# A nanobody against a DUF4351 domain-containing protein

The target was a DUF4351 domain-containing protein from Alcaligenaceae, possibly a single domain of it.

Target sequence: MKQITHPPVQETLQHLQILSADEKLRWAALQHDIAMLDERTALNRATRKGEQQGRQANAVTTFNQLLLRKFGHIPAPIQDRIAAADLTALQQWTLNVLDANRIEEVFDPVS

Starting nanobody: EVQLVESGGGLVQAGGSLRLSCVASGITMGNGMSAWYRQPPGNERDWVATILLDIIRYADSVKGRFTVSRDNAKNTLYLQMNSLEPEDTATYYCWDQNAAIWGQGTLVTVSS

The predicted pose of the binder on its target:
């Protein structure tokens, strides 16, 4: 067995097979603890993503409300720009609505 | 995983009616902004109608003929199109702020 198989794979397989019942229980407990830790890490990442998506959605809703009330509609190319924007851009554009006379001025600086 | 699926298009004679549906999956429309756009053959995508909370807006060319509505229980946006004209011929697209993608659209052809 040792001579026929490559050492890394064979040693791993034999080590698992030789484990006493007590050692198998400890190994299984360790695997469970690692899985629970990985699950907690994944949950924390999903929670942060959900909070960021929520802040984005609120910013988009607020901005769309201002655009609709001031300009009446949102052209399709502007929808594409809004969809690609980060939160910082949305917040700046929201402020720009205050001074814009046309929807295009919200996105382009007025000289 | 996120999808907007438009349906209800077809061939109709001038003066006729159609009802378009857009079913969202993977996101919830909620009280956010949903809208209809249309792209006539060989032209740019034009705005048609928007719904956001209780705000409803229409393009001048469709006012009085088209009605947008949303059923949040079904996660579906509707466009009722009455008194259709040949100029309404286009592929109609649904947009929703939470999906942030364009669907495949549904073709409406209005014959004279």
């Amino acid at each position: 067995m040792k001579q026929i198989t490559h050492p890394p794979v064979q040693e791993t397989l034999q080590h698992l097979q030789i484990l006493s019942a007590d050692e198998k229980l400890r190994w299984a407990a360790l695997q469970h603890d690692i899985a629970m830790l990985d699950e907690r890490t994944a949950l924390n990442r999903a929670t942060r993503k959900g909070e960021q998506q929520g802040r984005q959605a609120n910013a988009v809703t607020t901005f769309n409300q201002l655009l609709l009330r001031k300009f009446g509609h949102i052209p399709a190319p502007i929808q594409d720009r809004i969809a690609a924007a980060d939160l910082t851009a949305l917040q700046q554009w929201t402020l720009n609505v205050l001074d814009a006379n046309r929807i295009e001025e919200v996105f382009d600086p007025v000289s | 995983e996120v999808q907007l699926v438009e349906s209800g298009g077809g061939l109709v004679q001038a003066g006729g009616s159609l009802r378009l549906s857009c079913v969202a999956s993977g996101i919830t429309m909620g009280n956010g902004m949903s809208a209809w756009y249309r792209q006539p053959p060989g032209n740019e995508r034009d705005w048609v109608a928007t719904i956001l909370l209780d705000i409803i807006r229409y393009a001048d060319s469709v006012k009085g003929r088209f009605t947008v509505s949303r059923d949040n229980a079904k996660n579906t946006l509707y466009l009722q199109m009455n008194s259709l004209e040949p100029e309404d011929t286009a592929t109609y697209y649904c947009w929703d702020q939470n999906a942030a993608i364009w669907g495949q659209g549904t073709l409406v052809t209005v014959s004279s």

Both chains are numbered sequentially, without an antibody numbering scheme. The site comprised two helical stretches of the target, Ala57 to Arg69 and Ala76 to Ala83, and the loop from Gly72 to Pro75 between them. The nanobody met the first helix mainly with its CDRs, and the loop and second helix with framework residues and CDR3. All structures and binding outcomes here were computed by a model, and none was measured.

## Edges and center of the contact surface

Step 1 was L53Y, a variant predicted to bind more weakly than the running best, then the starting design. Leu53 in the nanobody's CDR2 had only grazed the target's Gln65. With tyrosine the model could not place the nanobody reliably, which so light a contact did little to explain.

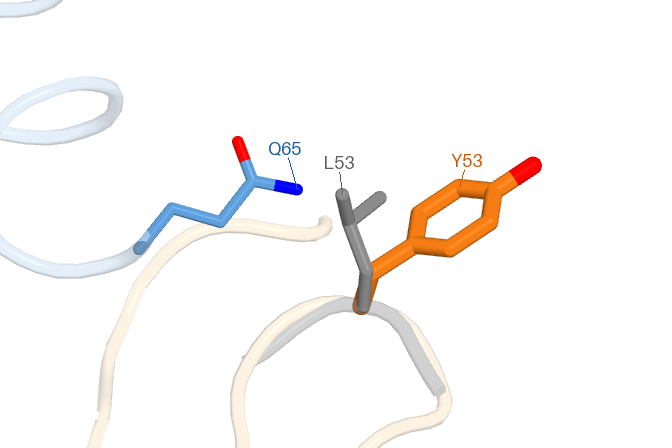
L53Y beside the target's Gln65, with the old side chain gray, the new one orange and target residues blue. Dashes in these pictures mark polar contacts in a single prediction; only those that persist from model to model count as bonds in the text.

With A100F in step 2, predicted binding weakened. Ala100 in CDR3 had just reached the target's Ala83, and the variant had no dependable pose. A phenyl ring may have been too bulky for this edge.

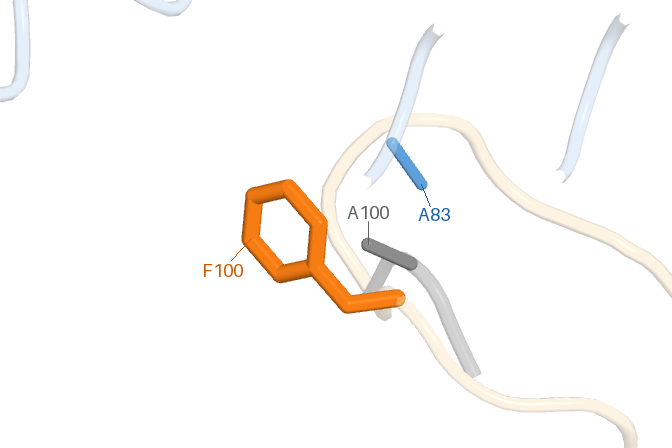
A100F near the target's Ala83.

Step 3 brought L52E, and modelled binding went down. Leu52 in CDR2 had rested against the target's Asn64, Gln65 and Leu68, whereas glutamate gave no credible complex. Burying a charge beside Leu68 was probably costly.

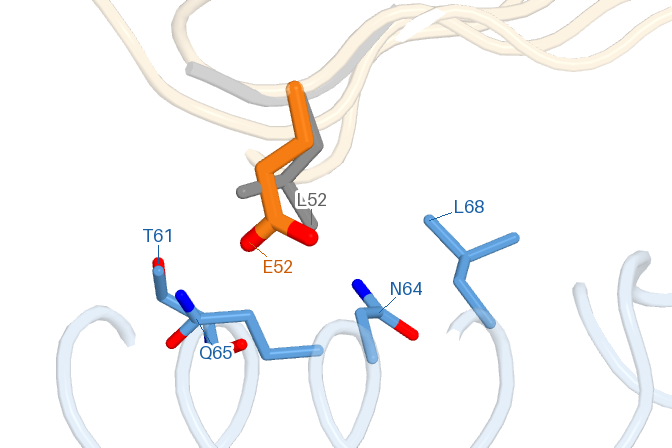
L52E with the target's Asn64, Gln65 and Leu68.

As a result of W95Y in step 4, predicted affinity was lost. Trp95 in CDR3 had hydrogen-bonded to the target's Gln79 while covering both Gln79 and Ala83. Tyrosine is also aromatic, but its smaller ring and differently placed donor apparently could not do both jobs, and the docking became uncertain.

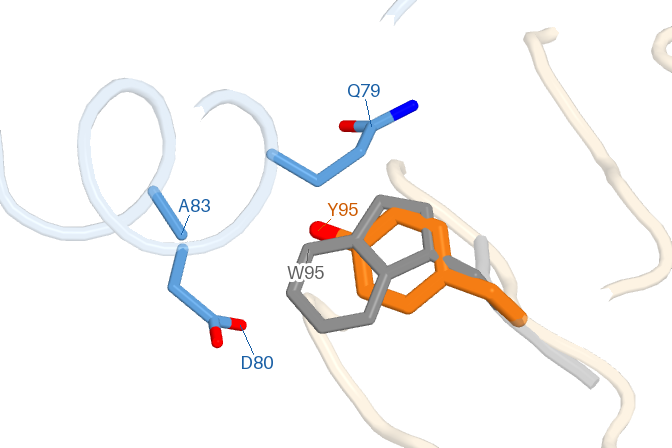
W95Y with the target's Gln79, Asp80 and Ala83.

In step 5, the computed affinity of W95Q came out behind the running best, again without a reliable pose. Glutamine can donate a hydrogen bond but lacks the indole's broad face, so this position seemed to need shape as well as a donor.

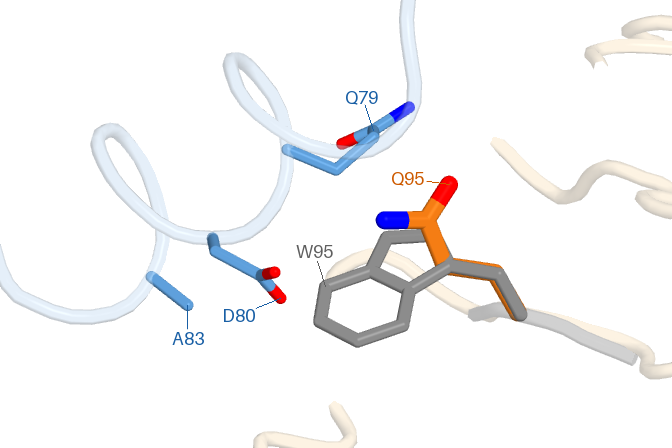
W95Q with the target's Gln79, Asp80 and Ala83.

The Q97H variant of step 6 was predicted to show weaker binding than the running best. Gln97 in CDR3 had lain against the target's Val60 and Thr61 and hydrogen-bonded to Thr61 and Asn64. Histidine left the complex ill-defined, perhaps because a rigid ring could not reach both partners as the flexible amide had.

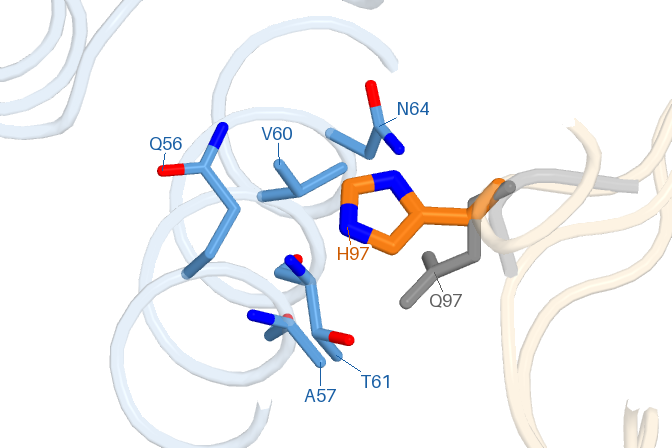
Q97H with the target's Val60, Thr61 and Asn64.

## The CDRs along the helices

With I55S in step 7, predicted binding improved, and the variant became the running best. Ile55 in CDR2 had leaned on the target's Arg69, while serine made no lasting contact. Elsewhere, the nanobody's Arg57 now met the target's Gly72, and its Ala100 settled against Ala83. Removing a branched side chain may have let the nanobody seat itself better.

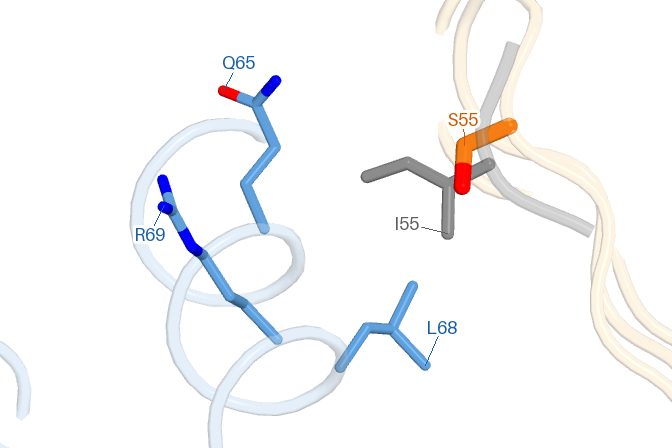
I55S with the target's Gln65, Leu68 and Arg69.

Step 8 combined L52I+R57Y, and modelled binding went down sharply. Leu52 had covered the target's first helix and Arg57, also in CDR2, had touched its Gly72, but the variant found no convincing pose. Isoleucine's branch near the backbone might have fitted poorly, though the pair could not assign blame.

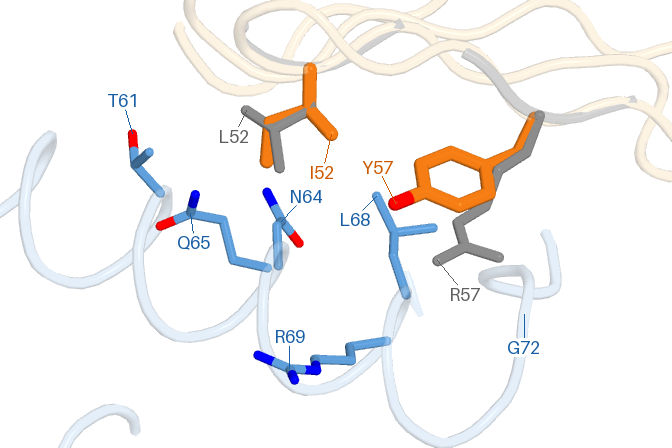
L52I+R57Y with the target's Asn64, Gln65, Leu68 and Gly72.

As a result of M33Q in step 9, predicted affinity was gained, and this mutation joined I55S in the running best. Met33 in CDR1 had touched the target's Asn64. Glutamine kept that contact and added a hydrogen bond to Gln79, bridging the two helices. An amide of similar length plausibly suited this polar spot better than a thioether.

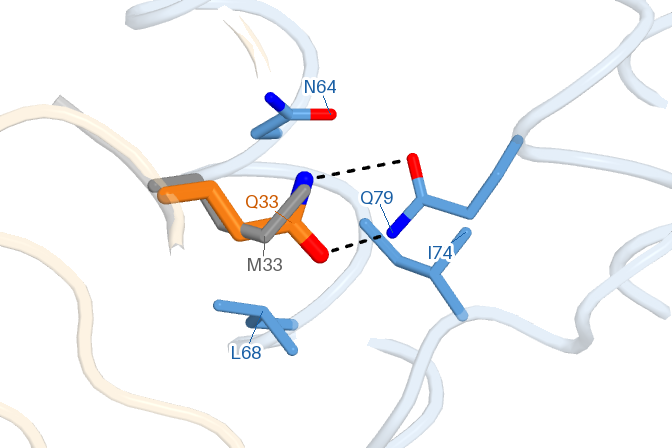
M33Q with the target's Asn64, Leu68, Ile74 and Gln79.

In step 10, the computed affinity of R57K+Q97I came out far behind, with no trustworthy pose. By then the nanobody's Arg57 lay against the target's Leu68 and Gly72. Lysine preserved its charge, whereas isoleucine could not replace Gln97's hydrogen bonds to Thr61 and Asn64. That made Q97I the likelier cause, although it was never tried alone.

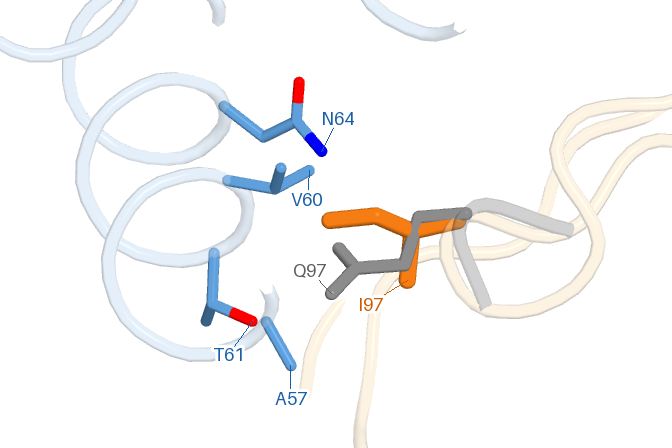
The Q97I mutation with the target's Val60, Thr61 and Asn64.

Step 11's W95Q+Q97Y variant was expected to bind much more weakly than the running best. It replaced both CDR3 residues that hydrogen-bonded to the target, Trp95 to Gln79 and Gln97 to Thr61 and Asn64, and the model could not settle on a complex. W95Q had already been unfavorable alone, so the tyrosine's share was unclear.

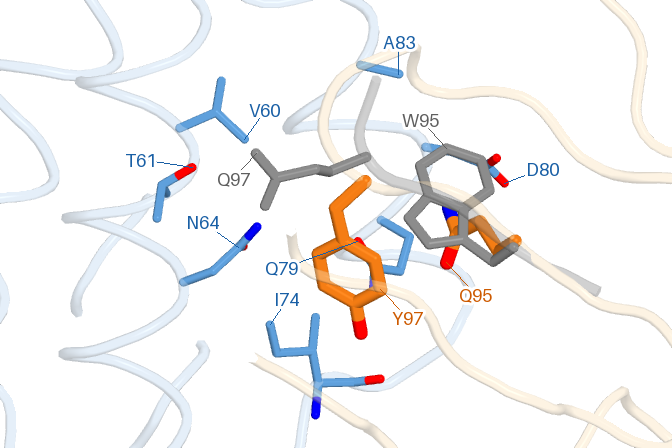
W95Q+Q97Y with the target's Thr61, Asn64, Gln79 and Ala83.

With T28P+R57Y in step 12, predicted binding improved, and both mutations were carried forward. Position 28 in CDR1 made no persistent contact as either threonine or proline. Tyr57 kept arginine's contact with the target's Leu68 but not with Gly72, and the nanobody's Ala100 eased off Ala83. The ring may have suited Leu68, or proline may have stiffened CDR1; the contacts did not say which. Since R57Y was tolerated here, suspicion for step 8 shifted toward L52I.

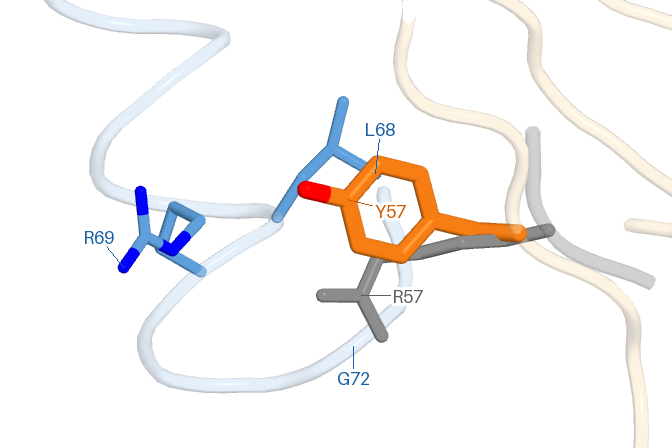
The R57Y mutation with the target's Leu68, Arg69 and Gly72.

## CDR2 and the CDR3 rim

Step 13 was L52G, and modelled binding went down steeply. Glycine removed the side chain that had spanned the target's Asn64, Gln65 and Leu68, and no reliable pose remained. Together with L52E, this suggested that the position needed hydrophobic bulk.

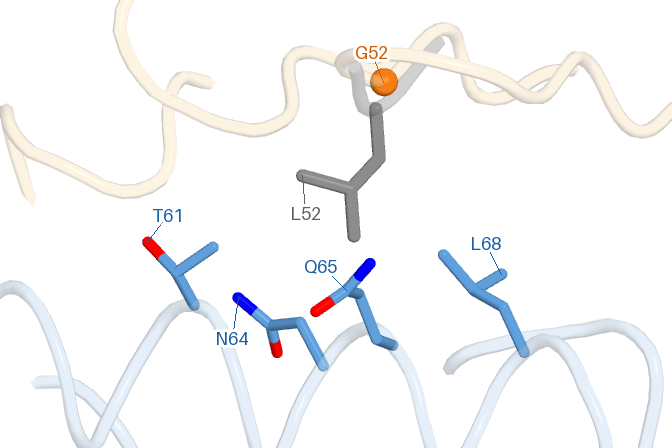
L52G with the target's Asn64, Gln65 and Leu68.

As a result of L53N in step 14, much predicted affinity was lost. The nanobody's Leu53 still only brushed the target's Gln65, yet asparagine, like tyrosine before it, left the docking uncertain. Leucine may have supported the shape of CDR2, which target contacts would not reveal.

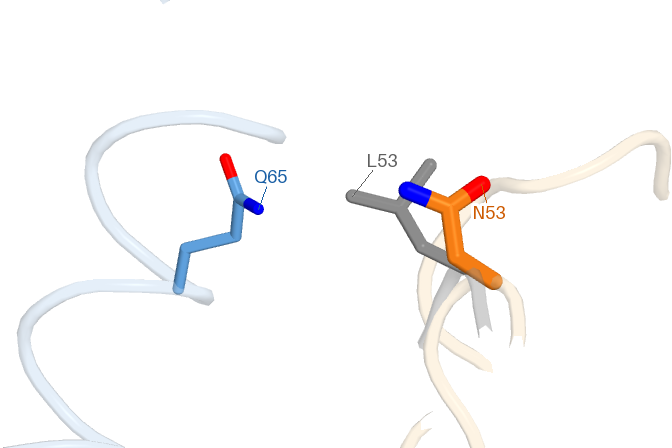
L53N beside the target's Gln65.

In step 15, the computed affinity of L52V+L53N came out far behind, with no credible complex. Valine shortened the side chain that had reached the target's Leu68, but L53N alone had already caused a large drop, so valine's own effect could not be read.

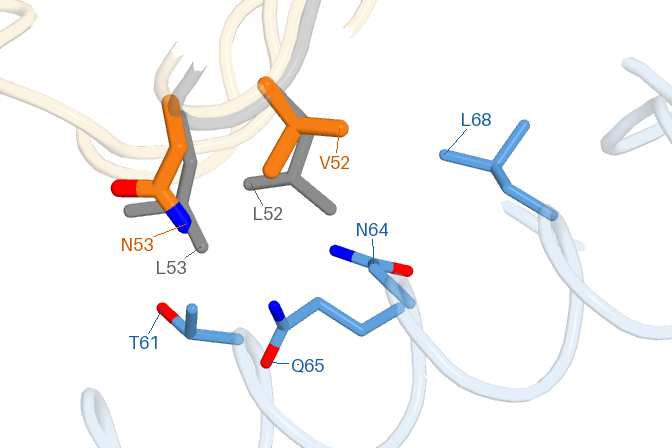
L52V+L53N with the target's Asn64, Gln65 and Leu68.

The A100I variant of step 16 was predicted to show weaker binding than the running best. Isoleucine made fuller contact with the target's Ala83 than alanine had, but the nanobody's Gln33 lost its contact with Asn64. As with phenylalanine, extra bulk at this rim may have disturbed the fit elsewhere.

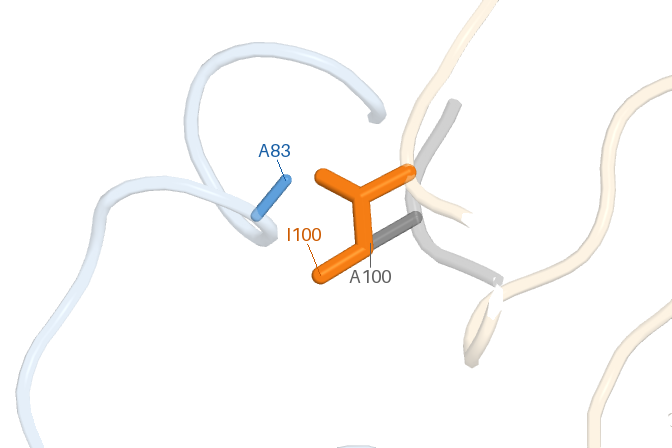
A100I near the target's Ala83.

With Y57G in step 17, predicted binding weakened. Glycine scarcely reached the target's Leu68, where tyrosine had rested, and the interface rearranged. The nanobody's Trp47 picked up Leu68 and Ile74, its Leu52 traded Leu68 for Thr61, and its Gln97 lost the hydrogen bond to Asn64. A substantial side chain at 57 seemed to help hold the arrangement together.

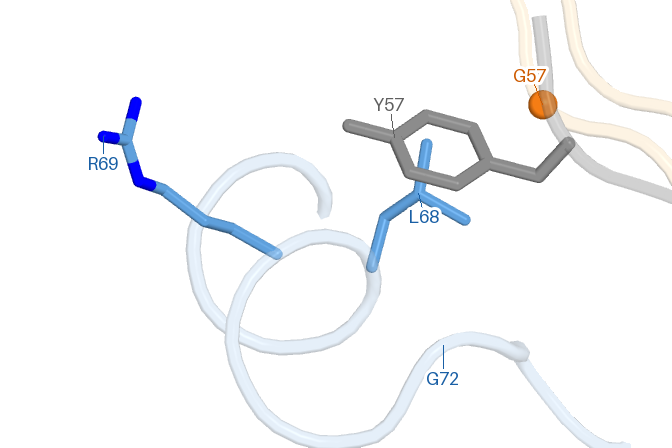
Y57G with the target's Leu68, Arg69 and Gly72.

## What this target wants from a binder

The best design overall came from step 12 and carried T28P+M33Q+I55S+R57Y. It was predicted to bind far better than the start, with moderate confidence in the modelled interface.

Final nanobody: EVQLVESGGGLVQAGGSLRLSCVASGIPMGNGQSAWYRQPPGNERDWVATILLDSIYYADSVKGRFTVSRDNAKNTLYLQMNSLEPEDTATYYCWDQNAAIWGQGTLVTVSS

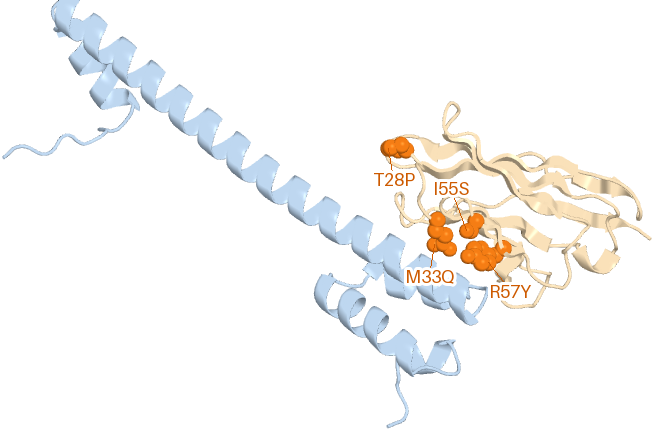
The final complex, with the target pale blue, the nanobody pale orange and the side chains changed from the start as orange spheres.

The predictions favored a hydrophobic cover for the target's Leu68, supplied by the nanobody's Leu52, Thr50 and Tyr57, with well-placed hydrogen bonds beside it. Gln97 served the target's Thr61 and Asn64, Gln33 linked Asn64 to Gln79, and Trp95 offered Gln79 both a donor and a broad face.

The framework, never mutated, carried the rest of the modelled interface. Its Tyr37 hydrogen-bonded to the target's Gln79 and Ile74 backbone, Trp102 hydrogen-bonded to Asp80, Trp47 lay against Gly72 and His73, and Arg45 met Ala76.

At the nanobody's edges, the predictions favored serine at 55, alanine at 100 and leucine at 53, despite its light contact. Proline at 28 came along without separate evidence. They disfavored charge or lost bulk at 52, glycine at 57, larger residues at 100, and every tested replacement of Trp95 or Gln97.